# Tuning an antibody against ribosomal protein bS6

The target is small ribosomal subunit protein bS6 from Bacillota: MRKYETLFVLKPDLEKEAIEELVGKVKAVIEAAGEIEKVDEWGKRKLAYEIDKKYQEGFYVLVDFKAENSVLDALDHLYKINEQFIRSIVIKKEK

The starting antibody Fv, with each chain numbered sequentially, is: VH: EVQLVQSGAEVKKPGASVKVSCKASGYTFTNYSIHWVRQAPGQGLEWIGGIYLLIGLSFYRRKFQGRVTMTADTSTSTVYMELSSLRSEDTAVYYCARAEGLSGDYLDYWGQGTLVTVSS VL: DVQVTQSPSSLSASVGDRVTITCRSSQSISSPYSKNGISWYLHKPGKAPQLLIYETSKLESGVPDRFSGSGSGTDFTLTISSLQPEDFATYYCQQYYGGEFTFGQGTKVEIK

Predicted complex (target, then binder):
């Protein structure tokens, strides 16, 4: 398994329970063929630029994980189909 | 070797702005975030914010939101911190320090510090 | 709002003494997936802070092994097993949570 980071941004007006549910979905995708090393909720922050000119803020969550490549495809699918994820990135860690 | 070299001391009046630079060398600049930490006279260390070069994003501690801006010039491997609307309580030594990637949770190398004095 | 409190705020000790500094966080690092986020720094006047311990117990390269770290949850400890003259300094613990670095108020170690 290789080490990765994923940073995803949720809509800024979600309730705590909705945030927990969405984070839970990301965890479940990773744990299907990987291991979570860290979940770090950065919380609500200003965006570097507006997303679709609708959002000036977002709720940021960082997850460190180890995974097989199949997890990356599953994460991409989750981020793409669920509109509550307004931005996302997956970065391969060196060593 | 890894080095973070900061610009020299500054003396400013209340209400002015200051821009401190931090030039990195000896490592892959974009693989590390740069964070600014200050120490006022007789006080402890206080995190101001950081810039994440991999994603071009800056985060600031809430008390500094609206007064601080962090930018980078990748061609010179330099990060800048600008603090505006200066007050006497902003008198401090300002340090830059680095953390690995997005998830690095400790600051392994620090700059030498830049004294900013705010006096009327 | 994470708060990190160190104890004691200062102490005096002799060369060779065992020194223990504690750090308590208002926010537990209790996620089963979280690595320990407490780090320890040494800071001398006129010098940059120096990382000693990261991830609660890992010794930074070049740091003498008389330094050690331990703890979990909200309670963490830095230990200097045999204090040396160069260990006169102020020590800071630091927690990382929610994208933010939070430092303790510092512990000044004075050599008698």
């Amino acid at each position: 398994m290789r080490k990765y980071e994923t940073l995803f941004v949720l809509k800024p007006d979600l309730e705590k329970e909705a945030i927990e549910e969405l984070v839970g979905k990301v965890k479940a995708v990773i744990e299907a063929a990987g291991e979570i090393e860290k979940v770090d909720e950065w919380g609500k922050r200003k965006l570097a630029y507006e997303i679709d000119k609708k959002y000036q803020e977002g709720f940021y969550v960082l997850v460190d994980f180890k995974a097989e490549n199949s997890v990356l495809d599953a994460l991409d699918h989750l981020y793409k189909i669920n509109e509550q994820f307004i931005r996302s990135i997956v970065i391969k860690k060196e060593k | 070797e890894v080095q973070l070299v900061q610009s020299g001391a500054e003396v400013k009046k209340p209400g002015a702005s200051v821009k401190v630079s931090c030039k990195a060398s000896g490592y892959t600049f974009t693989n590390y975030s740069i964070h600014w930490v200050r120490q006022a006279p007789g006080q402890g260390l206080e995190w101001i914010g950081g810039i994440y070069l991999l994603i071009g994003l800056s985060f600031y501690r809430r008390k500094f939101q609206g007064r601080v801006t962090m930018t980078a010039d990748t061609s010179t491997s330099t990060v800048y911190m600008e603090l505006s609307s200066l007050r006497s309580e902003d008198t401090a030594v300002y340090y830059c320090a680095r953390a690995e990637g997005l998830s690095g949770d400790y600051l392994d190398y620090w700059g030498q510090g830049t004294l900013v004095t705010v006096s009327s | 709002d994470v708060q990190v409190t160190q104890s004691p705020s200062s102490l005096s000790a002799s060369v060779g003494d065992r020194v223990t500094i504690t750090c308590r966080s208002s926010q537990s690092i209790s996620s089963p997936y979280s690595k320990n986020g407490i780090s320890w720094y040494l800071h001398k006047p006129g010098k940059a802070p120096q990382l000693l311990i990261y991830e609660t117990s890992k010794l930074e390269s070049g740091v003498p092994d008389r330094f050690s770290g331990s703890g979990s949850g909200t309670d963490f400890t830095l230990t200097i097993s045999s204090l040396q003259p160069e260990d006169f300094a102020t020590y800071y613990c630091q927690q990382y949570y929610g994208g933010e670095f939070t430092f303790g108020q510092g512990t000044k170690v004075e050599i008698k």

Every structure here, and every verdict on whether a mutation helps, hurts or preserves binding, is computed rather than measured.

## The loops facing the target's E37 to R45

What happens when heavy-chain D105L is paired with light-chain G98W? The result is a poorer predicted binder than the start. D105 had formed a salt bridge with the target's K38, while the G98 backbone hydrogen-bonded to the target's D40 and R45. The variant cannot be placed reliably on the target. Leucine cannot keep the salt bridge and tryptophan may crowd its loop, so either could be responsible.

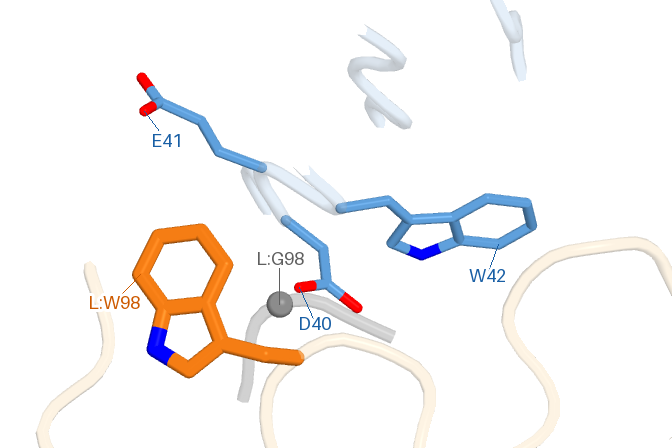
Light-chain G98W is shown with the old residue in gray, the new one in orange and the target's D40, E41 and W42 in blue. Only one of the repeated predictions is pictured each time, with dashes for its possible hydrogen bonds; the text counts only contacts that most of the models share.

How does light-chain K35G fare? It also makes a poorer predicted binder. This CDR-L1 lysine only grazes the target's E37, and the variant has no dependable binding geometry, so contacts explain little. Glycine might make the loop too flexible.

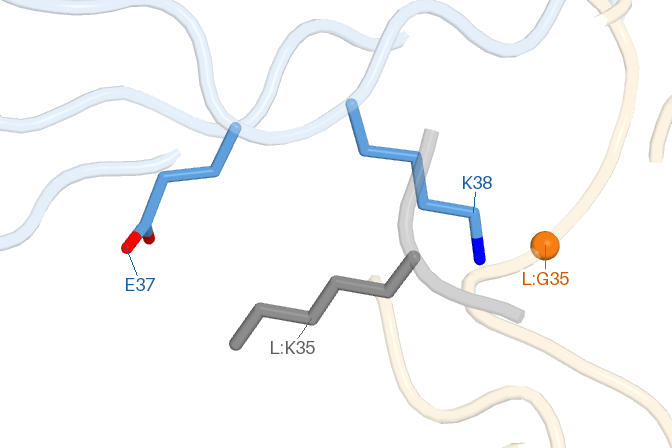
Light-chain K35G is overlaid on the earlier design's pose beside the target's E37 and K38.

What about two arginines in CDR-L3, light-chain Y97R/G98R? Predicted binding is about the same. Position 97 has no lasting contact before or after. R98 keeps the backbone hydrogen bonds to the target's D40 and R45 and adds a bond to its E41 backbone, but light-chain Y33 loses its backbone bond to the target's K38. Position 98 can evidently hold at least one large side chain.

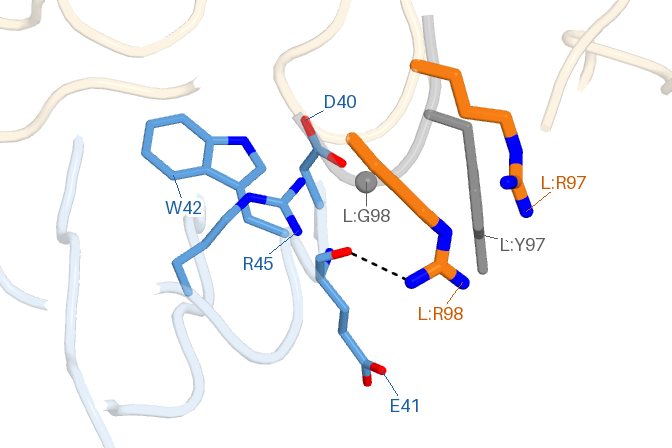
Light-chain Y97R/G98R appears with the target's D40, E41, W42 and R45.

## The first and third loops of each chain

Does heavy-chain S33N make a difference? The variant is a comparable predicted binder. Neither serine nor asparagine at this CDR-H1 position engages the target consistently. Heavy-chain S103 and light-chain Y33 lose their backbone hydrogen bonds to the target's K38, apparently at little cost.

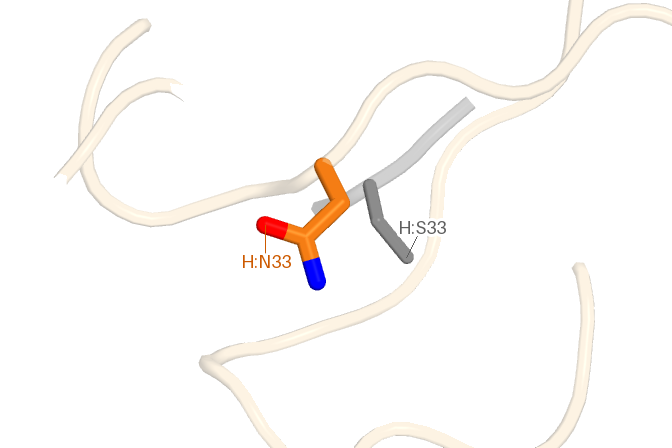
Heavy-chain S33N is shown with no target residue near enough to draw.

What does a shorter acid do in light-chain E100D? It leaves predicted binding essentially unchanged. Aspartate keeps the salt bridge that glutamate makes from CDR-L3 to the target's R45, suggesting that this pairing tolerates a small difference in reach.

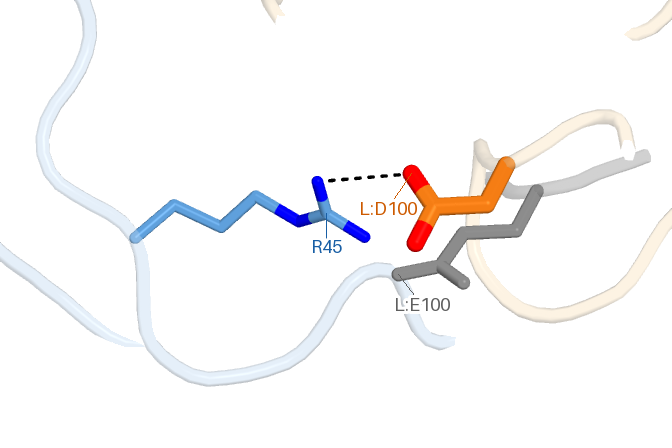
Light-chain E100D is drawn beside the target's R45.

How does an added acid fare in CDR-H3, with heavy-chain S103D? This gives a poorer predicted binder. The serine side chain hydrogen-bonds to the target's E5, D64 and K93 and rests against its L62, while the backbone bonds to the target's E5 and K38. No trustworthy model of the mutant complex emerges, but a carboxylate placed between E5 and D64 would probably be repelled, and it cannot donate a hydrogen bond as the hydroxyl does.

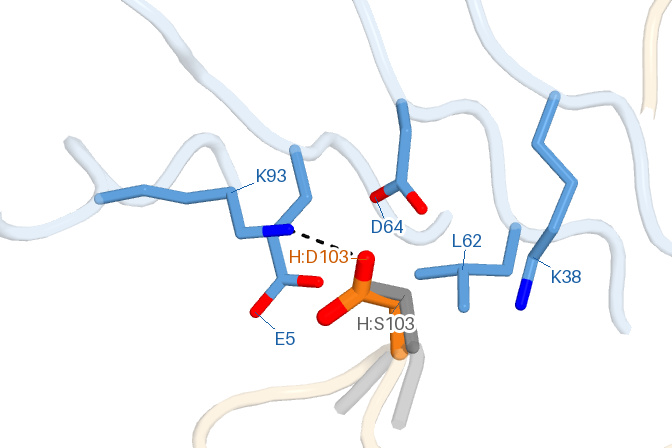
Heavy-chain S103D is shown among the target's E5, K38, L62, D64 and K93.

What comes of removing a hydroxyl with light-chain Y97F? The design is neither a better nor a poorer predicted binder. Neither ring holds a steady contact with the target, so the hydroxyl seems to have no partner there to lose.

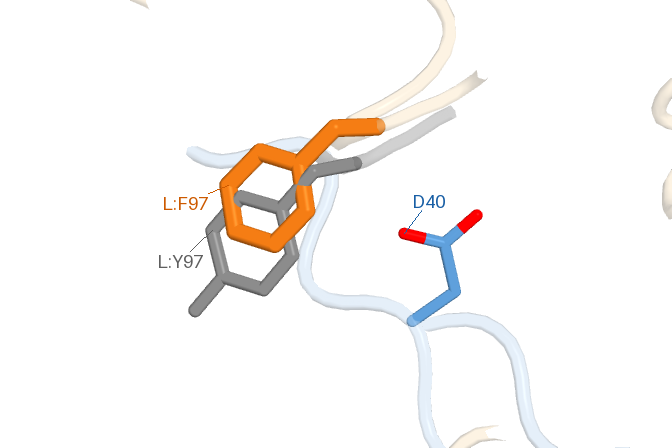
Light-chain Y97F appears near the target's D40.

And a smaller ring in CDR-L1, light-chain Y33H? Predicted binding holds level. Tyrosine lies against the target's I36 and K38 and bonds backbone to backbone with K38. Histidine gives up that packing and makes its backbone bond with the target's V39 instead, which may be enough to keep the loop on this strand.

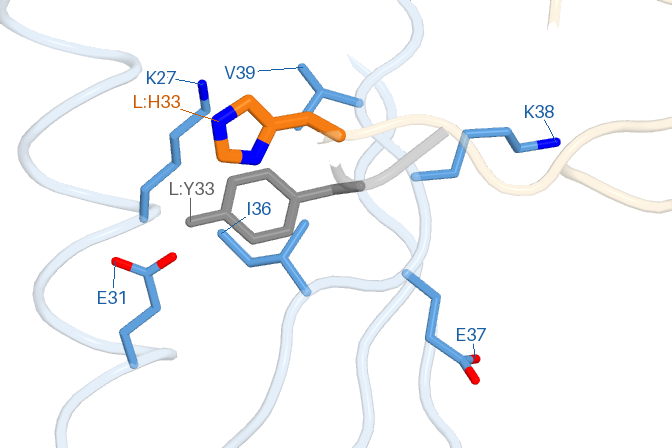
Light-chain Y33H is shown with target residues including I36, K38 and V39.

What follows from combining heavy-chain L102K with light-chain S34T? A poorer predicted binder results, so the start remains the best design so far. L102 had nestled against the target's E5, L7, L62 and I91, with a backbone bond to E5, whereas S34 only brushed the target's E37 and K38. The variant's placement is uncertain. Putting a charge into a largely hydrophobic patch is the likelier problem, although neither mutation is tested alone.

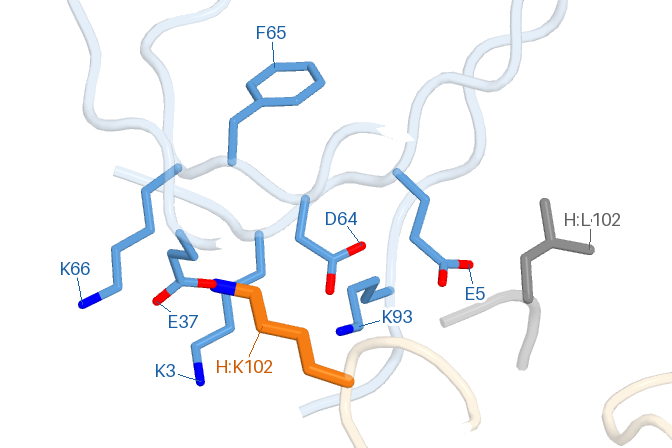
Heavy-chain L102K is overlaid on the earlier design's pose, with target residues including E5, D64 and K93.

## The heavy chain near the target's C-terminus

Where does heavy-chain F29D/I55V lead? It yields a better predicted binder and becomes the best design so far. In CDR-H2, I55 had touched the target's L7, and the smaller valine meets its I89 instead. In CDR-H1, F29 had no regular partner, and aspartate now sits near the like-charged target residue E94, which loses its hydrogen bond to heavy-chain N31. These contacts do not readily explain the gain, and neither mutation can take the credit alone.

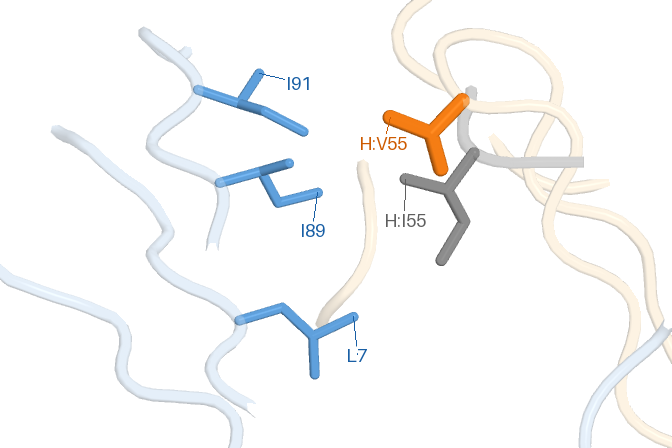
Heavy-chain I55V is drawn with the target's L7, I89 and I91.

## The light chain around the target's D40

With that pair in place, what does light-chain N36F do? It makes a better predicted binder and is carried forward. This CDR-L1 position trades a hydrogen bond to the target's K38 for packing against both K38 and D40. Heavy-chain S103 also regains a hydrogen bond to the target's K93. Charged side chains have nonpolar stems, especially lysine, and covering them with a ring may be worth more than an exposed polar bond.

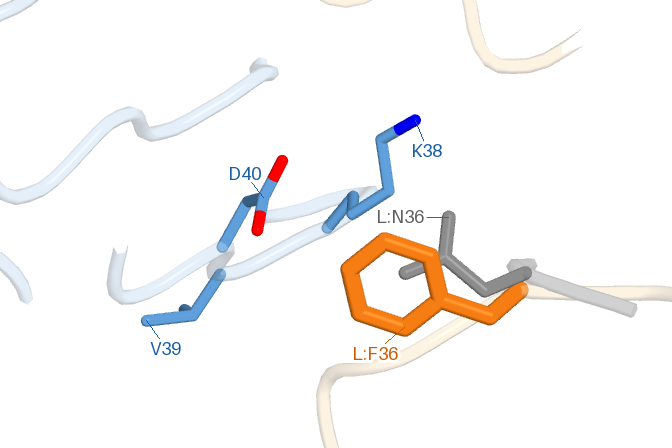
Light-chain N36F appears beside the target's K38, V39 and D40.

What if an aromatic residue becomes a basic one, in light-chain Y96R? The variant is a far better predicted binder and takes over as the best design so far. Local contacts do not account for this: tyrosine had hydrogen-bonded to the target's D40 and W42 and leaned on D40, while arginine merely skims W42 and shows no salt bridge to D40.

The new contacts arise in CDR-H2. Heavy-chain V55 and G56 gain backbone-to-backbone hydrogen bonds with the target's I51 and E50, respectively, and heavy-chain Y52 moves from the target's W42 to I91. Meanwhile, heavy-chain N31 loses a bond to the target's E5, and heavy-chain L57 leaves the target's Y60. Replacing the tyrosine may let the antibody settle so that CDR-H2 pairs with the target's backbone.

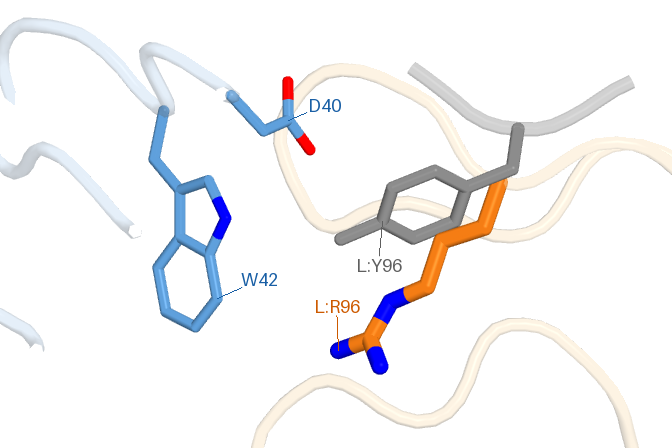
Light-chain Y96R is shown with the target's D40 and W42.

How does the same swap fare next door, as light-chain Y97R? It gives a similar predicted binder and is not kept. Both residues make only glancing contact with the target's D40, and light-chain Y33 loses a hydrogen bond to the target's E31 without evident penalty. As in earlier trials, the side chain at 97 seems to matter little.

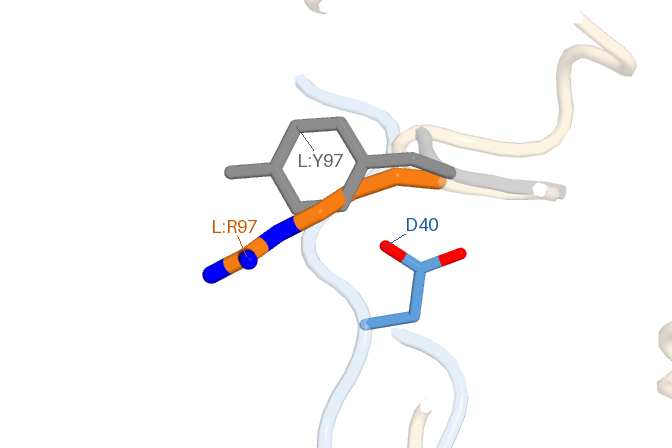
Light-chain Y97R is drawn near the target's D40.

## CDR-H2, CDR-L3 and the target's D40 to I51

What is the effect of a larger side chain in heavy-chain V55Y? Predicted binding stays about where it was, and valine is retained. Tyrosine keeps the backbone bonds to the target's E50 and I51 and still touches I51, while exchanging contact with the target's Y49 for I89. In this arrangement, the backbone pairing may count for more than side-chain size.

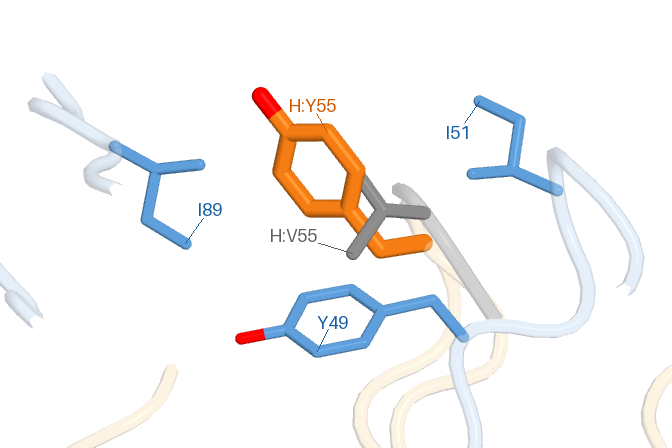
Heavy-chain V55Y appears with the target's Y49, I51 and I89.

What happens when a CDR-L3 glycine gains a side chain, in light-chain G99Q? The design becomes a far poorer predicted binder, and the mutation is dropped. The glycine backbone had hydrogen-bonded to the target's D40. Glutamine instead presses against the target's W42, and the antibody shifts. Heavy-chain Y52 leaves the target's I91 for W42, heavy-chain L57 joins it there, and heavy-chain N31 moves onto I91. The backbone bonds from heavy-chain V55 to the target's I51 and from G56 to its E50 disappear. The added bulk plausibly pushes the antibody out of the arrangement that came with Y96R.

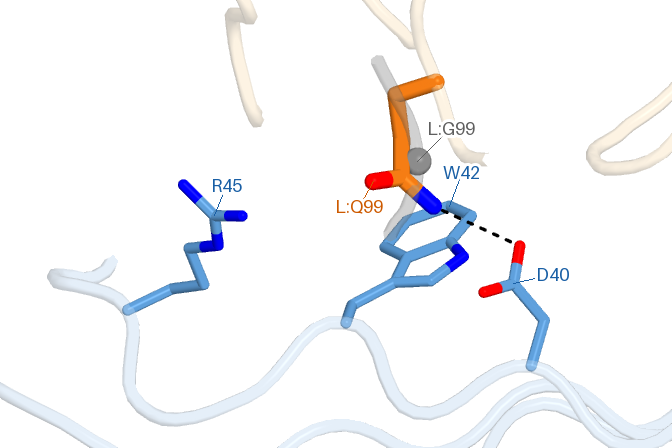
Light-chain G99Q is shown with the target's D40, W42 and R45.

How does CDR-H2 respond to two acids, heavy-chain G56D/L57E? The pair makes a poorer predicted binder than the best design so far. G56 had bonded to the backbone of the target's E50, but aspartate finds no stable partner. L57 had covered the target's L47 and Y49, whereas glutamate hydrogen-bonds to its Y60 and forms a salt bridge with its R87.

Heavy-chain V55 and S58 also lose backbone bonds to the target's I51 and A48. Heavy-chain F59 slides from the target's L47 to Y60, and heavy-chain E100 meets its K95. The new contacts apparently fail to repay the lost pairing and hydrophobic packing, though the trial cannot separate the two mutations.

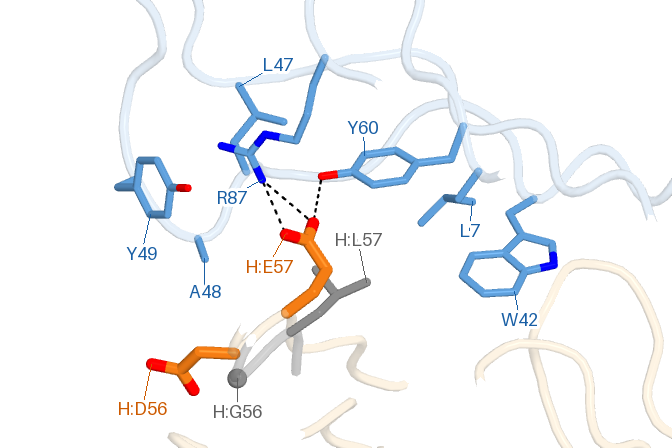
Heavy-chain G56D/L57E is drawn with target residues including L47, Y49, Y60 and R87.

## The interface as a whole

The best design overall carries heavy-chain F29D/I55V and light-chain N36F/Y96R, and is a far better predicted binder than the start.

Its sequence is: VH: EVQLVQSGAEVKKPGASVKVSCKASGYTDTNYSIHWVRQAPGQGLEWIGGIYLLVGLSFYRRKFQGRVTMTADTSTSTVYMELSSLRSEDTAVYYCARAEGLSGDYLDYWGQGTLVTVSS VL: DVQVTQSPSSLSASVGDRVTITCRSSQSISSPYSKFGISWYLHKPGKAPQLLIYETSKLESGVPDRFSGSGSGTDFTLTISSLQPEDFATYYCQQRYGGEFTFGQGTKVEIK

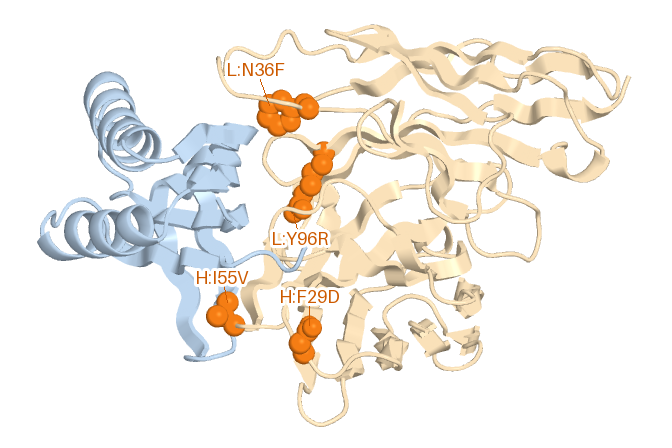
The whole final complex shows the target in pale blue and the binder in pale orange, with side chains that differ from the start as orange spheres.

Against bS6, the predictions favor a CDR-H3 that matches the mixed chemistry of the target's strands. That means a hydrophobic residue at heavy-chain 102 for the target's L7, W42, L62 and I91, a small hydrogen-bond donor at 103 for its E5 and D64, and an acid at 105 for its K38. The cases for 102 and 105 rest on contacts and paired mutations. They also favor a CDR-H2 whose backbone pairs with the target's A48, E50 and I51, with valine or tyrosine at heavy-chain 55, glycine at 56, and hydrophobic side chains at 57 and 59 over the target's L47.

On the light chain, the predictions prefer phenylalanine at 36 against the target's K38 and D40, arginine over tyrosine at 96, and glycine at 99. Either acid at 100 pairs with the target's R45, and position 97 accepts every replacement tried. They disfavor glycine at light-chain 35, an acid at heavy-chain 103 and, probably, charges in place of the heavy-chain leucines at 57 and 102. The strongest warning is against added bulk at light-chain 99, where glutamine is modelled to disturb backbone pairing across the interface.